# Editing a minibinder against translation elongation factor-like protein

A histidine on a loop marks the binding site on the target, translation elongation factor-like protein. Its ring can both form hydrogen bonds and pack against other side chains, while the strands nearby offer a largely nonpolar surface.

Target sequence: MAEKEKIEGKPIGKVTHYFGNIEVAVIKLTDKLKAGDTIRIIGGETDFNQVVDSMEVEHQKIKEAKKGDSVGLKVSQKVREDYKVFKV

Starting binder, 74 residues: MSVLEAAKEEIKREVKREVPGVPDERIEDMFDYDVFMGDGGEFLRAIQSGDKEAIRRFFPSVLSRILEELREQQ

Predicted starting complex, target first:
């Protein structure tokens, strides 16, 4: 009974950098994103969902980010540049 | 000459005093992340220009952000 998740979701950005020792991804947004949203990150062999707990834009923790922002957020798996990000 | 390196070393020294045992590479990533995400930020501009007074003025906020993140692991 694997639930068929809506894994396609709406595209909201892509990974532009990853800091592996702190597990933070930088994501350039093409649509809005809020704390509490669930995202899916896909690239190469990587495909996972996670809830956005907190984000940073320009050195400030924020609860809402908009199109065009580059946000930093902790991710549960290693990611690489150009991985795609969807809001599910 | 290496204003960026000097700032990073001072940050590491201060962080280790507060949270001994944190790996250097983790502190370095925290520092690099803060600088990288600071496009248009005063600290990034100060580092890029080599302006030691400006770096010293904004250094406490960089240190505080790193320490806050580390304390939240508790």
């Amino acid at each position: 009974m694997a639930e068929k998740e809506k894994i396609e979701g709406k595209p909201i950005g892509k990974v532009t950098h990853y800091f592996g020792n702190i597990e933070v991804a930088v994501i350039k947004l093409t649509d809005k994103l809020k704390a509490g949203d669930t995202i899916r990150i896909i690239g190469g062999e990587t495909d996972f969902n996670q809830v956005v707990d907190s984000m940073e834009v320009e050195h400030q923790k924020i609860k809402e980010a908009k199109k065009g922002d580059s946000v930093g957020l902790k991710v549960s798996q290693k990611v690489r540049e150009d991985y795609k990000v969807f809001k599910v | 000459m290496s204003v960026l390196e000097a700032a990073k070393e001072e940050i590491k020294r201060e962080v280790k005093r507060e949270v001994p045992g944190v790996p250097d590479e983790r502190i370095e990533d925290m520092f690099d992340y803060d600088v990288f995400m600071g496009d248009g930020g005063e600290f990034l501009r100060a580092i890029q220009s080599g302006d030691k007074e400006a770096i010293r003025r904004f250094f406490p906020s960089v240190l505080s952000r790193i320490l806050e993140e580390l304390r939240e692991q508790q």

That histidine is the target's H59. The binder meets the site mainly through helix 2: its D34 hydrogen-bonds to H59, its D29 meets the target loop around N21, and its Y33, F36 and M37 cover strand residues including F19 and V26.

Every structure here is a computed model, and every binding outcome is a prediction drawn from such models. Each trial edits the best design so far, called the reference.

## M30P and M37Y

After M30P and M37Y, does predicted binding go down? Yes, sharply, and both edits are dropped.

In helix 2, M30 rests on the target's I22, and M37 on its V26 and V71. The variant cannot be placed reliably. Proline may disrupt the helix and tyrosine may fit poorly, but the trial cannot separate them.

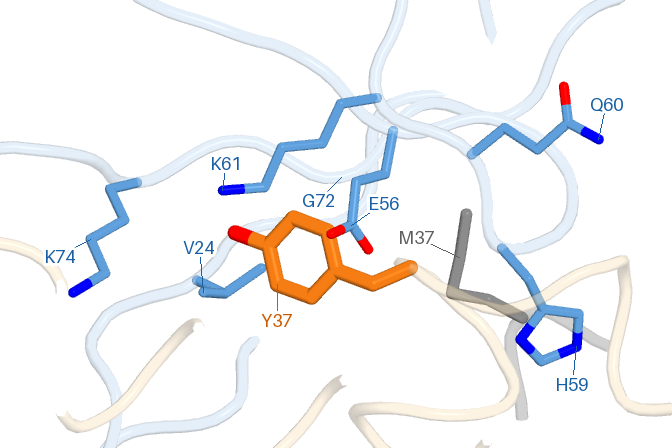
M37Y laid onto the earlier pose near target V24, E56 and H59, with the old side chain gray, the new one orange and target residues blue. Here and below, any dashes link polar atoms that lie close in one sampled model; the text goes by what most predictions agree on, which may be fewer bonds.

## D29Y and D32I

Should the D29Y and D32I variant count as a downgrade from the reference? Yes, a large predicted downgrade.

Binder D29 packs against target F19, N21 and I22 and hydrogen-bonds to N21's side chain and backbone, whereas binder D32 only grazes F19. No dependable binding arrangement emerges, plausibly because a bulky tyrosine cannot reproduce the aspartate's bonds.

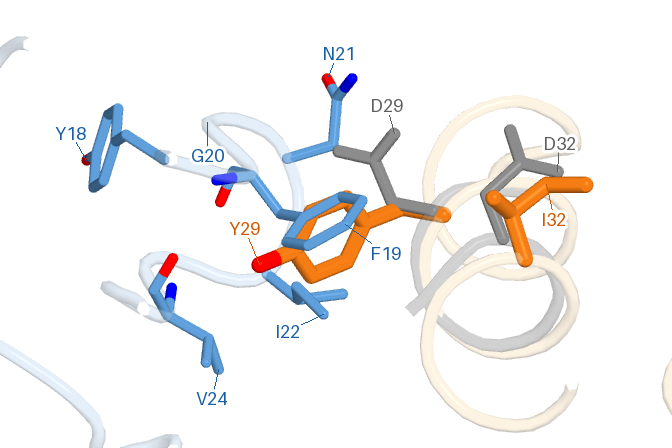
D29Y and D32I laid onto the earlier pose, with target F19, N21 and I22.

## D29W and M30V

What do D29W and M30V do to affinity? They are predicted to lower it greatly, so the starting design stays.

The binder's position is again uncertain. Tryptophan removes the carboxylate that bonds to target N21, and valine, a weaker helix former, replaces the methionine lying on target I22. Either could contribute.

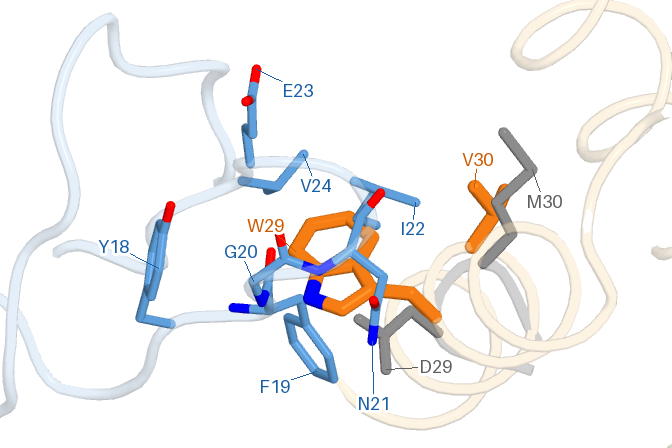
D29W and M30V laid onto the earlier pose, with target F19, N21 and I22.

## F36E

Does F36E reduce affinity? No, predicted affinity increases, and the variant becomes the reference.

This helix 2 phenylalanine lies against target H17, F19 and V26. Glutamate keeps the F19 contact and hydrogen-bonds to H17, suggesting that a flexible polar side chain suits this spot better than a large ring. The gain comes despite a lost salt bridge between binder E69 and target K61.

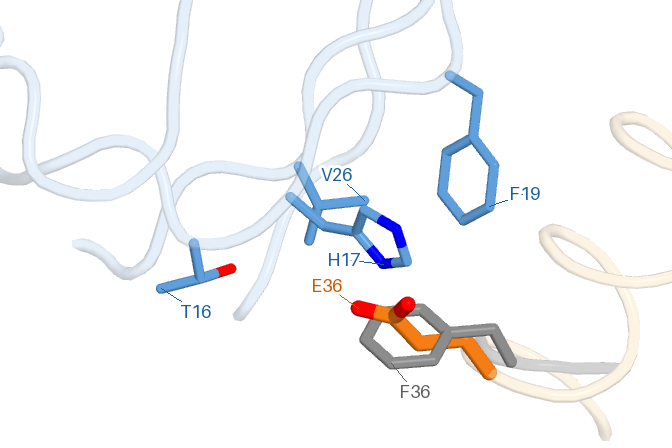
F36E beside target H17, F19 and V26.

## M30P and E36L

After M30P and E36L, does modelled binding go down? Yes, a long way, and neither edit is kept.

The variant has no reliable placement. Leucine cannot make glutamate's hydrogen bond to target H17. Proline, replacing the methionine against target I22, lacks the backbone NH that a helix relies on and may distort helix 2.

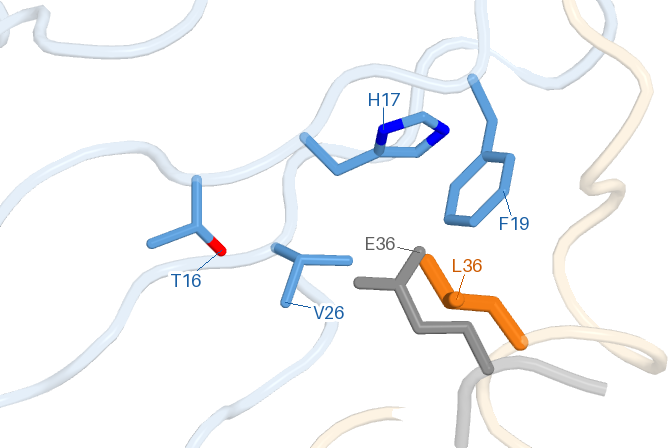
E36L beside target H17, F19 and V26.

## R26K and D39R

Is the R26K and D39R variant a downgrade? No, it is a predicted upgrade, and both edits carry forward.

In helix 2, R26 only brushes target N21 and I22, while K26 settles against I22. Binder loop residue 39 stays peripheral, but its new positive charge may suit the target's nearby E58. Binder F43 also gains contact with target H59. Neither edit can take sole credit.

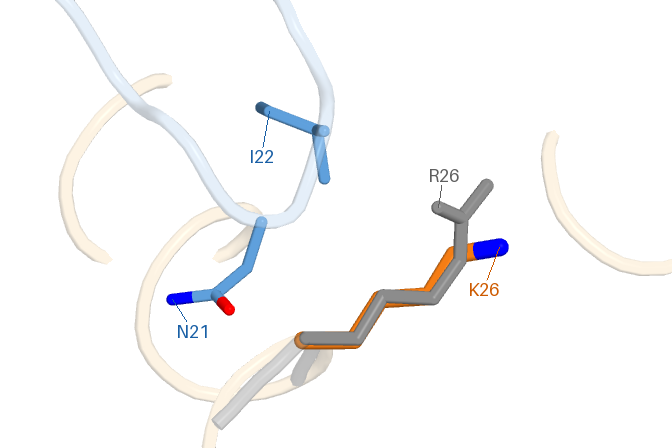
R26K beside target N21 and I22.

## M30L and D34N

What do M30L and D34N do to affinity? They lower it in the prediction, and the reference stands.

Leucine preserves the packing against target I22, but N34 loses the aspartate's hydrogen bonds and packing with target H59, making it the likelier cause. Elsewhere, binder E36 and F43 lose packing, and binder E69 comes close to the like-charged target E56.

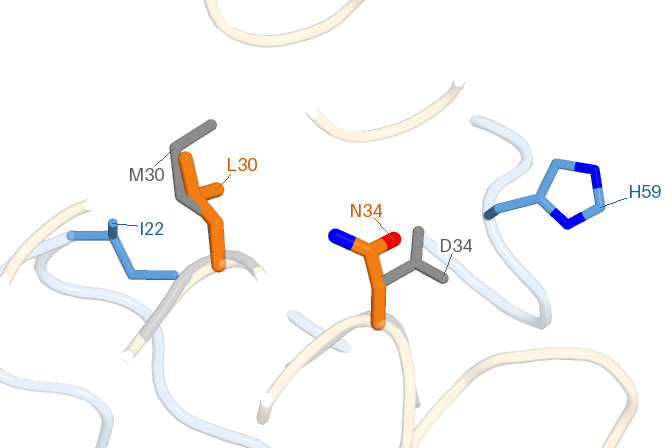
D34N and M30L with target I22 and H59.

## E25K and D32M

Do E25K and D32M reduce affinity? No, computed affinity increases, and both join the reference.

Before and after, these helix 2 positions only skim the target, 25 at N21 and 32 at F19, so the contacts do not explain the gain. Removing negative charge may help near a site that carries glutamates.

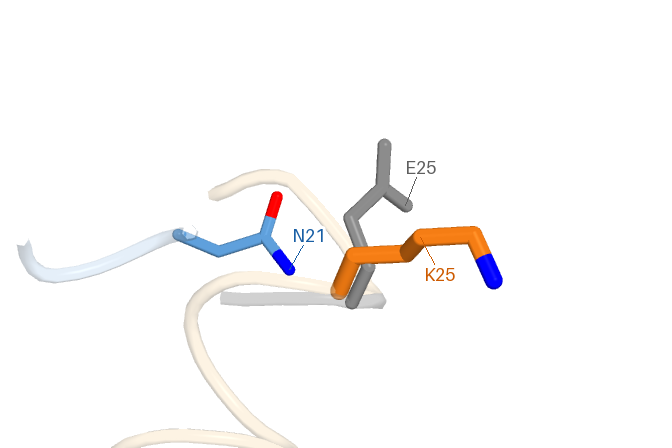
E25K beside target N21.

## E36Q and R39G

After E36Q and R39G, does predicted binding go down? Yes, it does, and the pair is set aside.

Glutamine still touches target H17 but loses the hydrogen bond to it and the packing against F19. G39 gains a backbone hydrogen bond to target E58, which the arginine only grazes, but this apparently does not compensate.

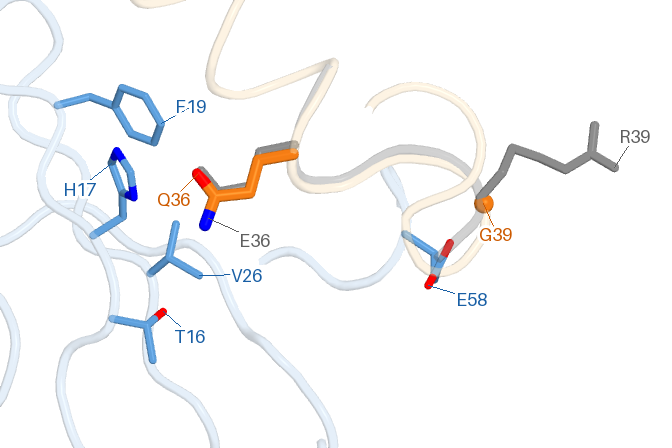
E36Q and R39G with target H17, F19 and E58.

## R65M

Should R65M be considered a downgrade? Yes, it is predicted to be one, so arginine stays.

Both side chains reach from helix 4 to lie against target H59. With methionine, binder Y33 gains contact with that histidine, but binder D34 loses its backbone hydrogen bond to it. Arginine may help organize the polar contacts there.

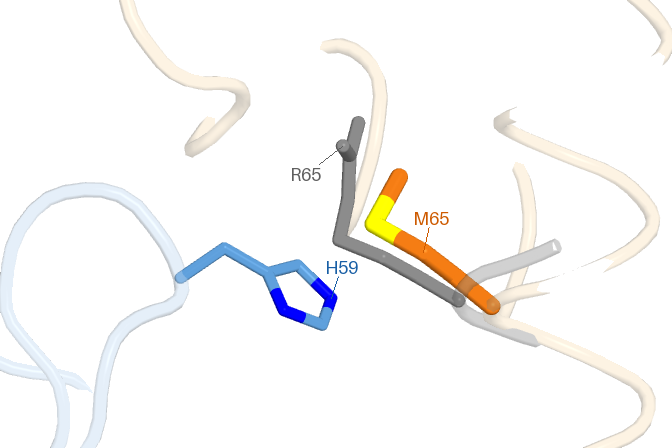
R65M beside target H59.

## D29Y and D34L

What do D29Y and D34L do to expected affinity? They lower it steeply, and neither is retained.

In the reference, D29 hydrogen-bonds to target G20 and N21, and D34 to target H59. The variant finds no trustworthy position, perhaps because it gives up a carboxylate at both target loops at once.

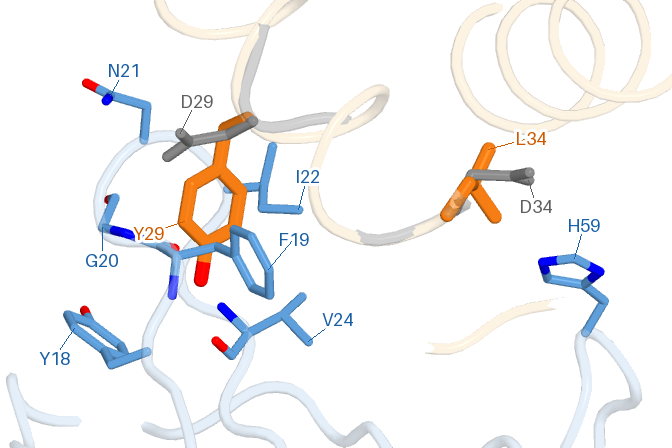
D29Y and D34L laid onto the earlier pose, with target G20, N21 and H59.

## M30H and M37Y

Do M30H and M37Y reduce affinity? Yes, predicted affinity falls far below that of the reference.

H30 packs against target I22, which M30 now barely reaches. Y37 keeps target V26 but trades V71 for H17 and F19. It may crowd binder E36, which loses its H17 hydrogen bond and F19 packing. Binder D34 also loses its backbone bond to target H59.

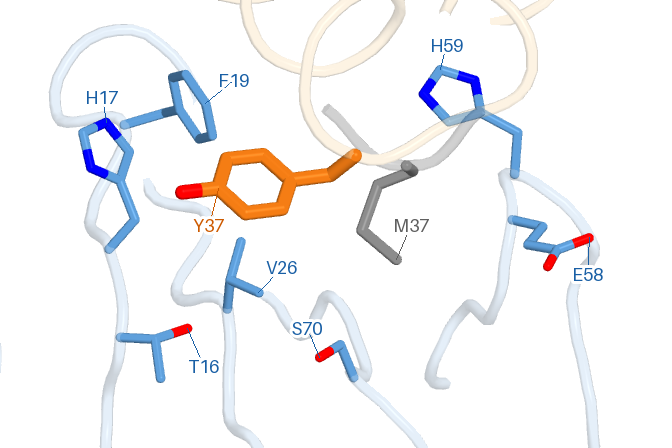
M37Y with target H17, F19 and V26.

## E36V and E69K

After E36V and E69K, does modelled binding go down? No, it goes up, and this variant becomes the reference.

Valine gives up the hydrogen bond to target H17 but still packs against H17 and F19. In helix 4, E69 has no steady partner, whereas K69 forms a salt bridge with target E56. Binder M32 and M37 also gain packing against target F19 and V57, respectively. The charge pairing is an appealing explanation, though neither edit is isolated.

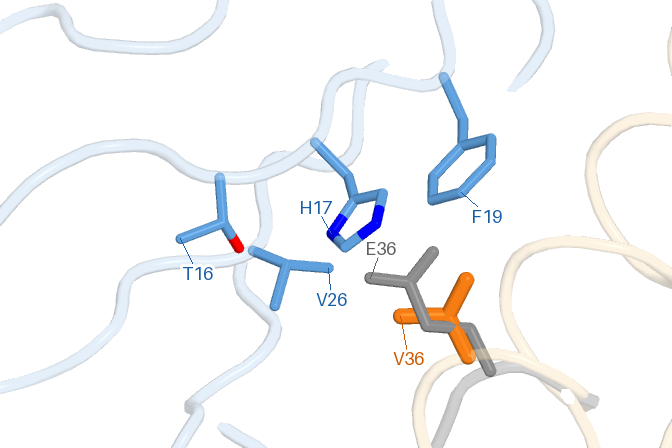
E36V beside target H17, F19 and V26.

## K69Y

Is K69Y a downgrade from the reference? Yes, a predicted downgrade, so lysine remains.

Tyrosine loses the salt bridge to target E56 and only brushes I22 and K74. Binder M30 regains packing against I22, but the positive charge appears to be worth more.

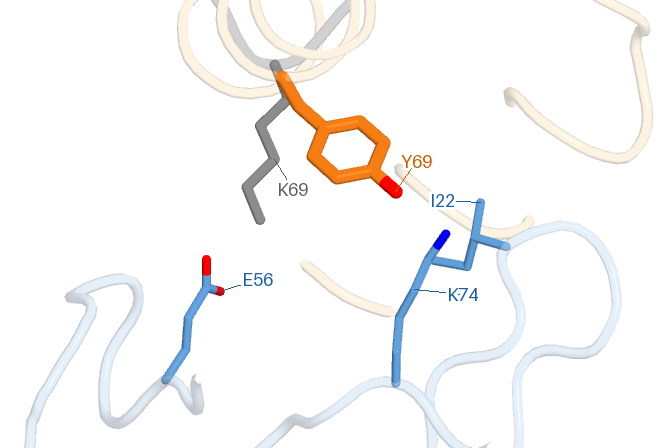
K69Y with target I22, E56 and K74.

## Y33I and V36H

What do Y33I and V36H do to affinity? They are predicted to lower it drastically, and both are discarded.

Binder Y33 spans target F19, I22, V24, V26 and G72 and hydrogen-bonds to E56. Isoleucine has neither its reach nor its hydroxyl, while histidine puts a ring where valine fits against target H17 and F19. With no reliable model of the complex, the blame cannot be divided.

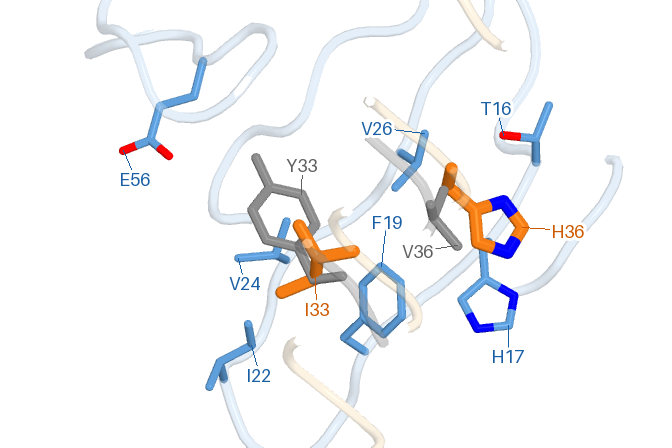
Y33I and V36H with target H17, F19, V24 and E56.

## V36Y

Does V36Y reduce affinity? Yes, computed affinity decreases, and valine stays.

Tyrosine keeps valine's contacts and adds both a hydrogen bond to target H17 and packing against V26. However, binder M37 loses target V57, and binder R39 and G40 lose the backbone hydrogen bonds they now make to target E58. The large ring seems to gain contacts at its neighbors' expense.

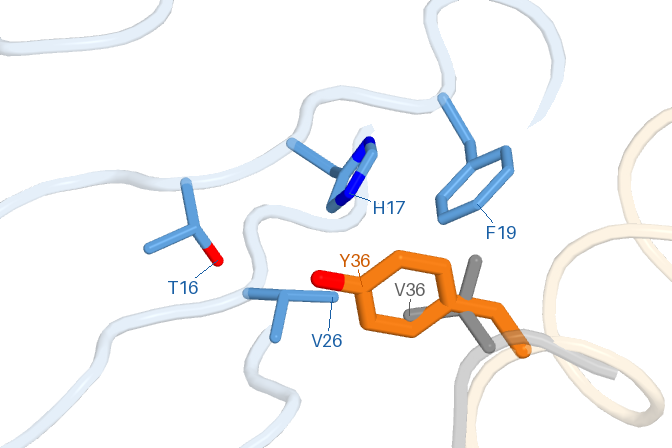
V36Y beside target H17, F19 and V26.

## D34S and M37R

After D34S and M37R, does predicted binding go down? Yes, severely, and the reference is unchanged.

No convincing complex emerges. Serine may be too short to hold target H59 as aspartate does, and arginine brings a charge to where methionine lies among target V26, V57 and V71, probably a poor match.

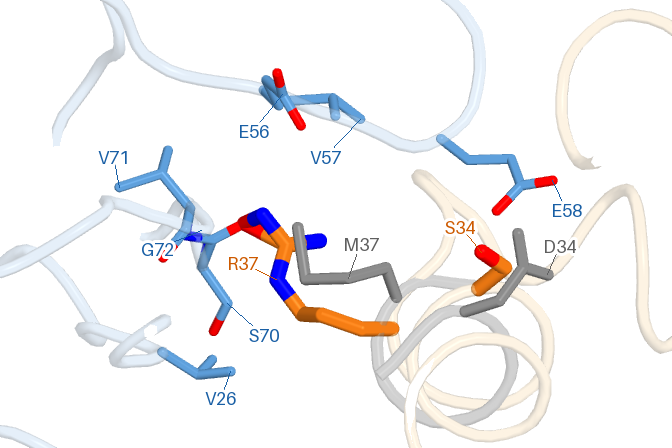
M37R and D34S with target V26, V57 and V71.

## D34L

Should D34L count as a downgrade? Yes, the prediction makes it one, and aspartate is kept.

Leucine retains the packing and backbone hydrogen bond with target H59 but cannot make the side-chain bond. Binder M37 also loses target V57. Binder R65 gains a salt bridge to target E56 and a bond to the H59 backbone, apparently too little to replace the aspartate's contribution.

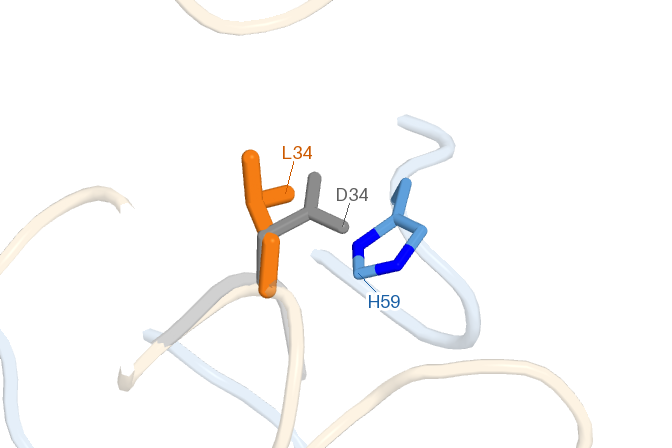
D34L beside target H59.

## M32R

What does M32R do to expected affinity? It lowers it, so methionine stays.

Both residues pack against target F19, and the differences appear farther away. Binder D34 loses a hydrogen bond to target H59, and binder R39 and G40 lose their backbone bonds to target E58, although R39 gains packing there. Arginine may subtly shift how helix 2 sits.

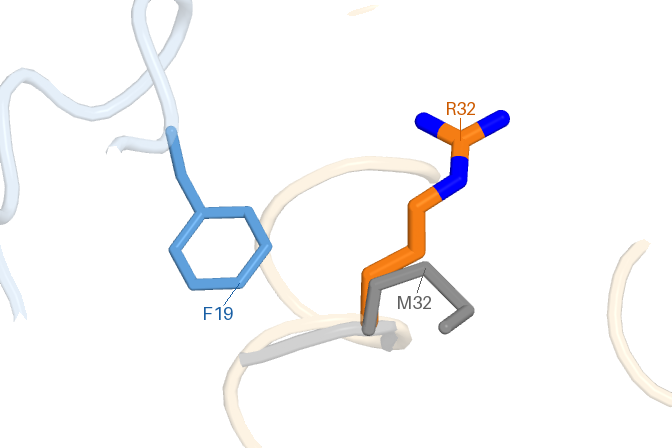
M32R beside target F19.

## What this target wants from a binder

The best design is the reference reached with E36V and E69K, and it is predicted to bind far better than the start. Relative to the starting sequence, it carries E25K, R26K, D32M, F36V, D39R and E69K.

Final binder: MSVLEAAKEEIKREVKREVPGVPDKKIEDMFMYDVVMGRGGEFLRAIQSGDKEAIRRFFPSVLSRILEKLREQQ

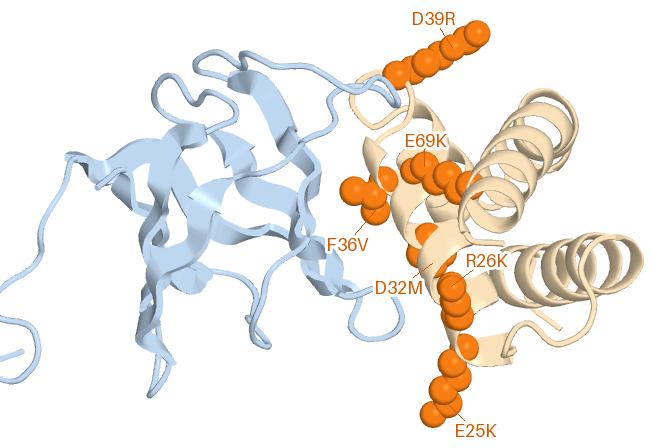
The final complex, with the target pale blue, the binder pale orange and side chains that differ from the start as orange spheres.

The predictions favor a helix with an aspartate at each target loop: binder D29 for G20 and N21, and binder D34 for H59. Over the nonpolar strands, they favor a tyrosine at 33 that also bonds to target E56, and a flexible methionine at 37 among the valines. Of these four positions, only 34 is tested alone, so the case for the others rests on contacts and paired edits.

Around that core, the favored binder has a modest side chain at 36, valine or glutamate, and methionine in preference to arginine at 32. Helix 4 supplies positive residues, R65 against target H59 and K69 paired with target E56. Binder K25, K26 and R39 line the edges, though each arrives with another edit.

The predictions disfavor proline at binder position 30, large aromatic rings at 29, 36 or 37, and arginine at 37. They also caution against judging an edit by its own contacts, since a side chain can touch more of the target while its neighbors lose their hold.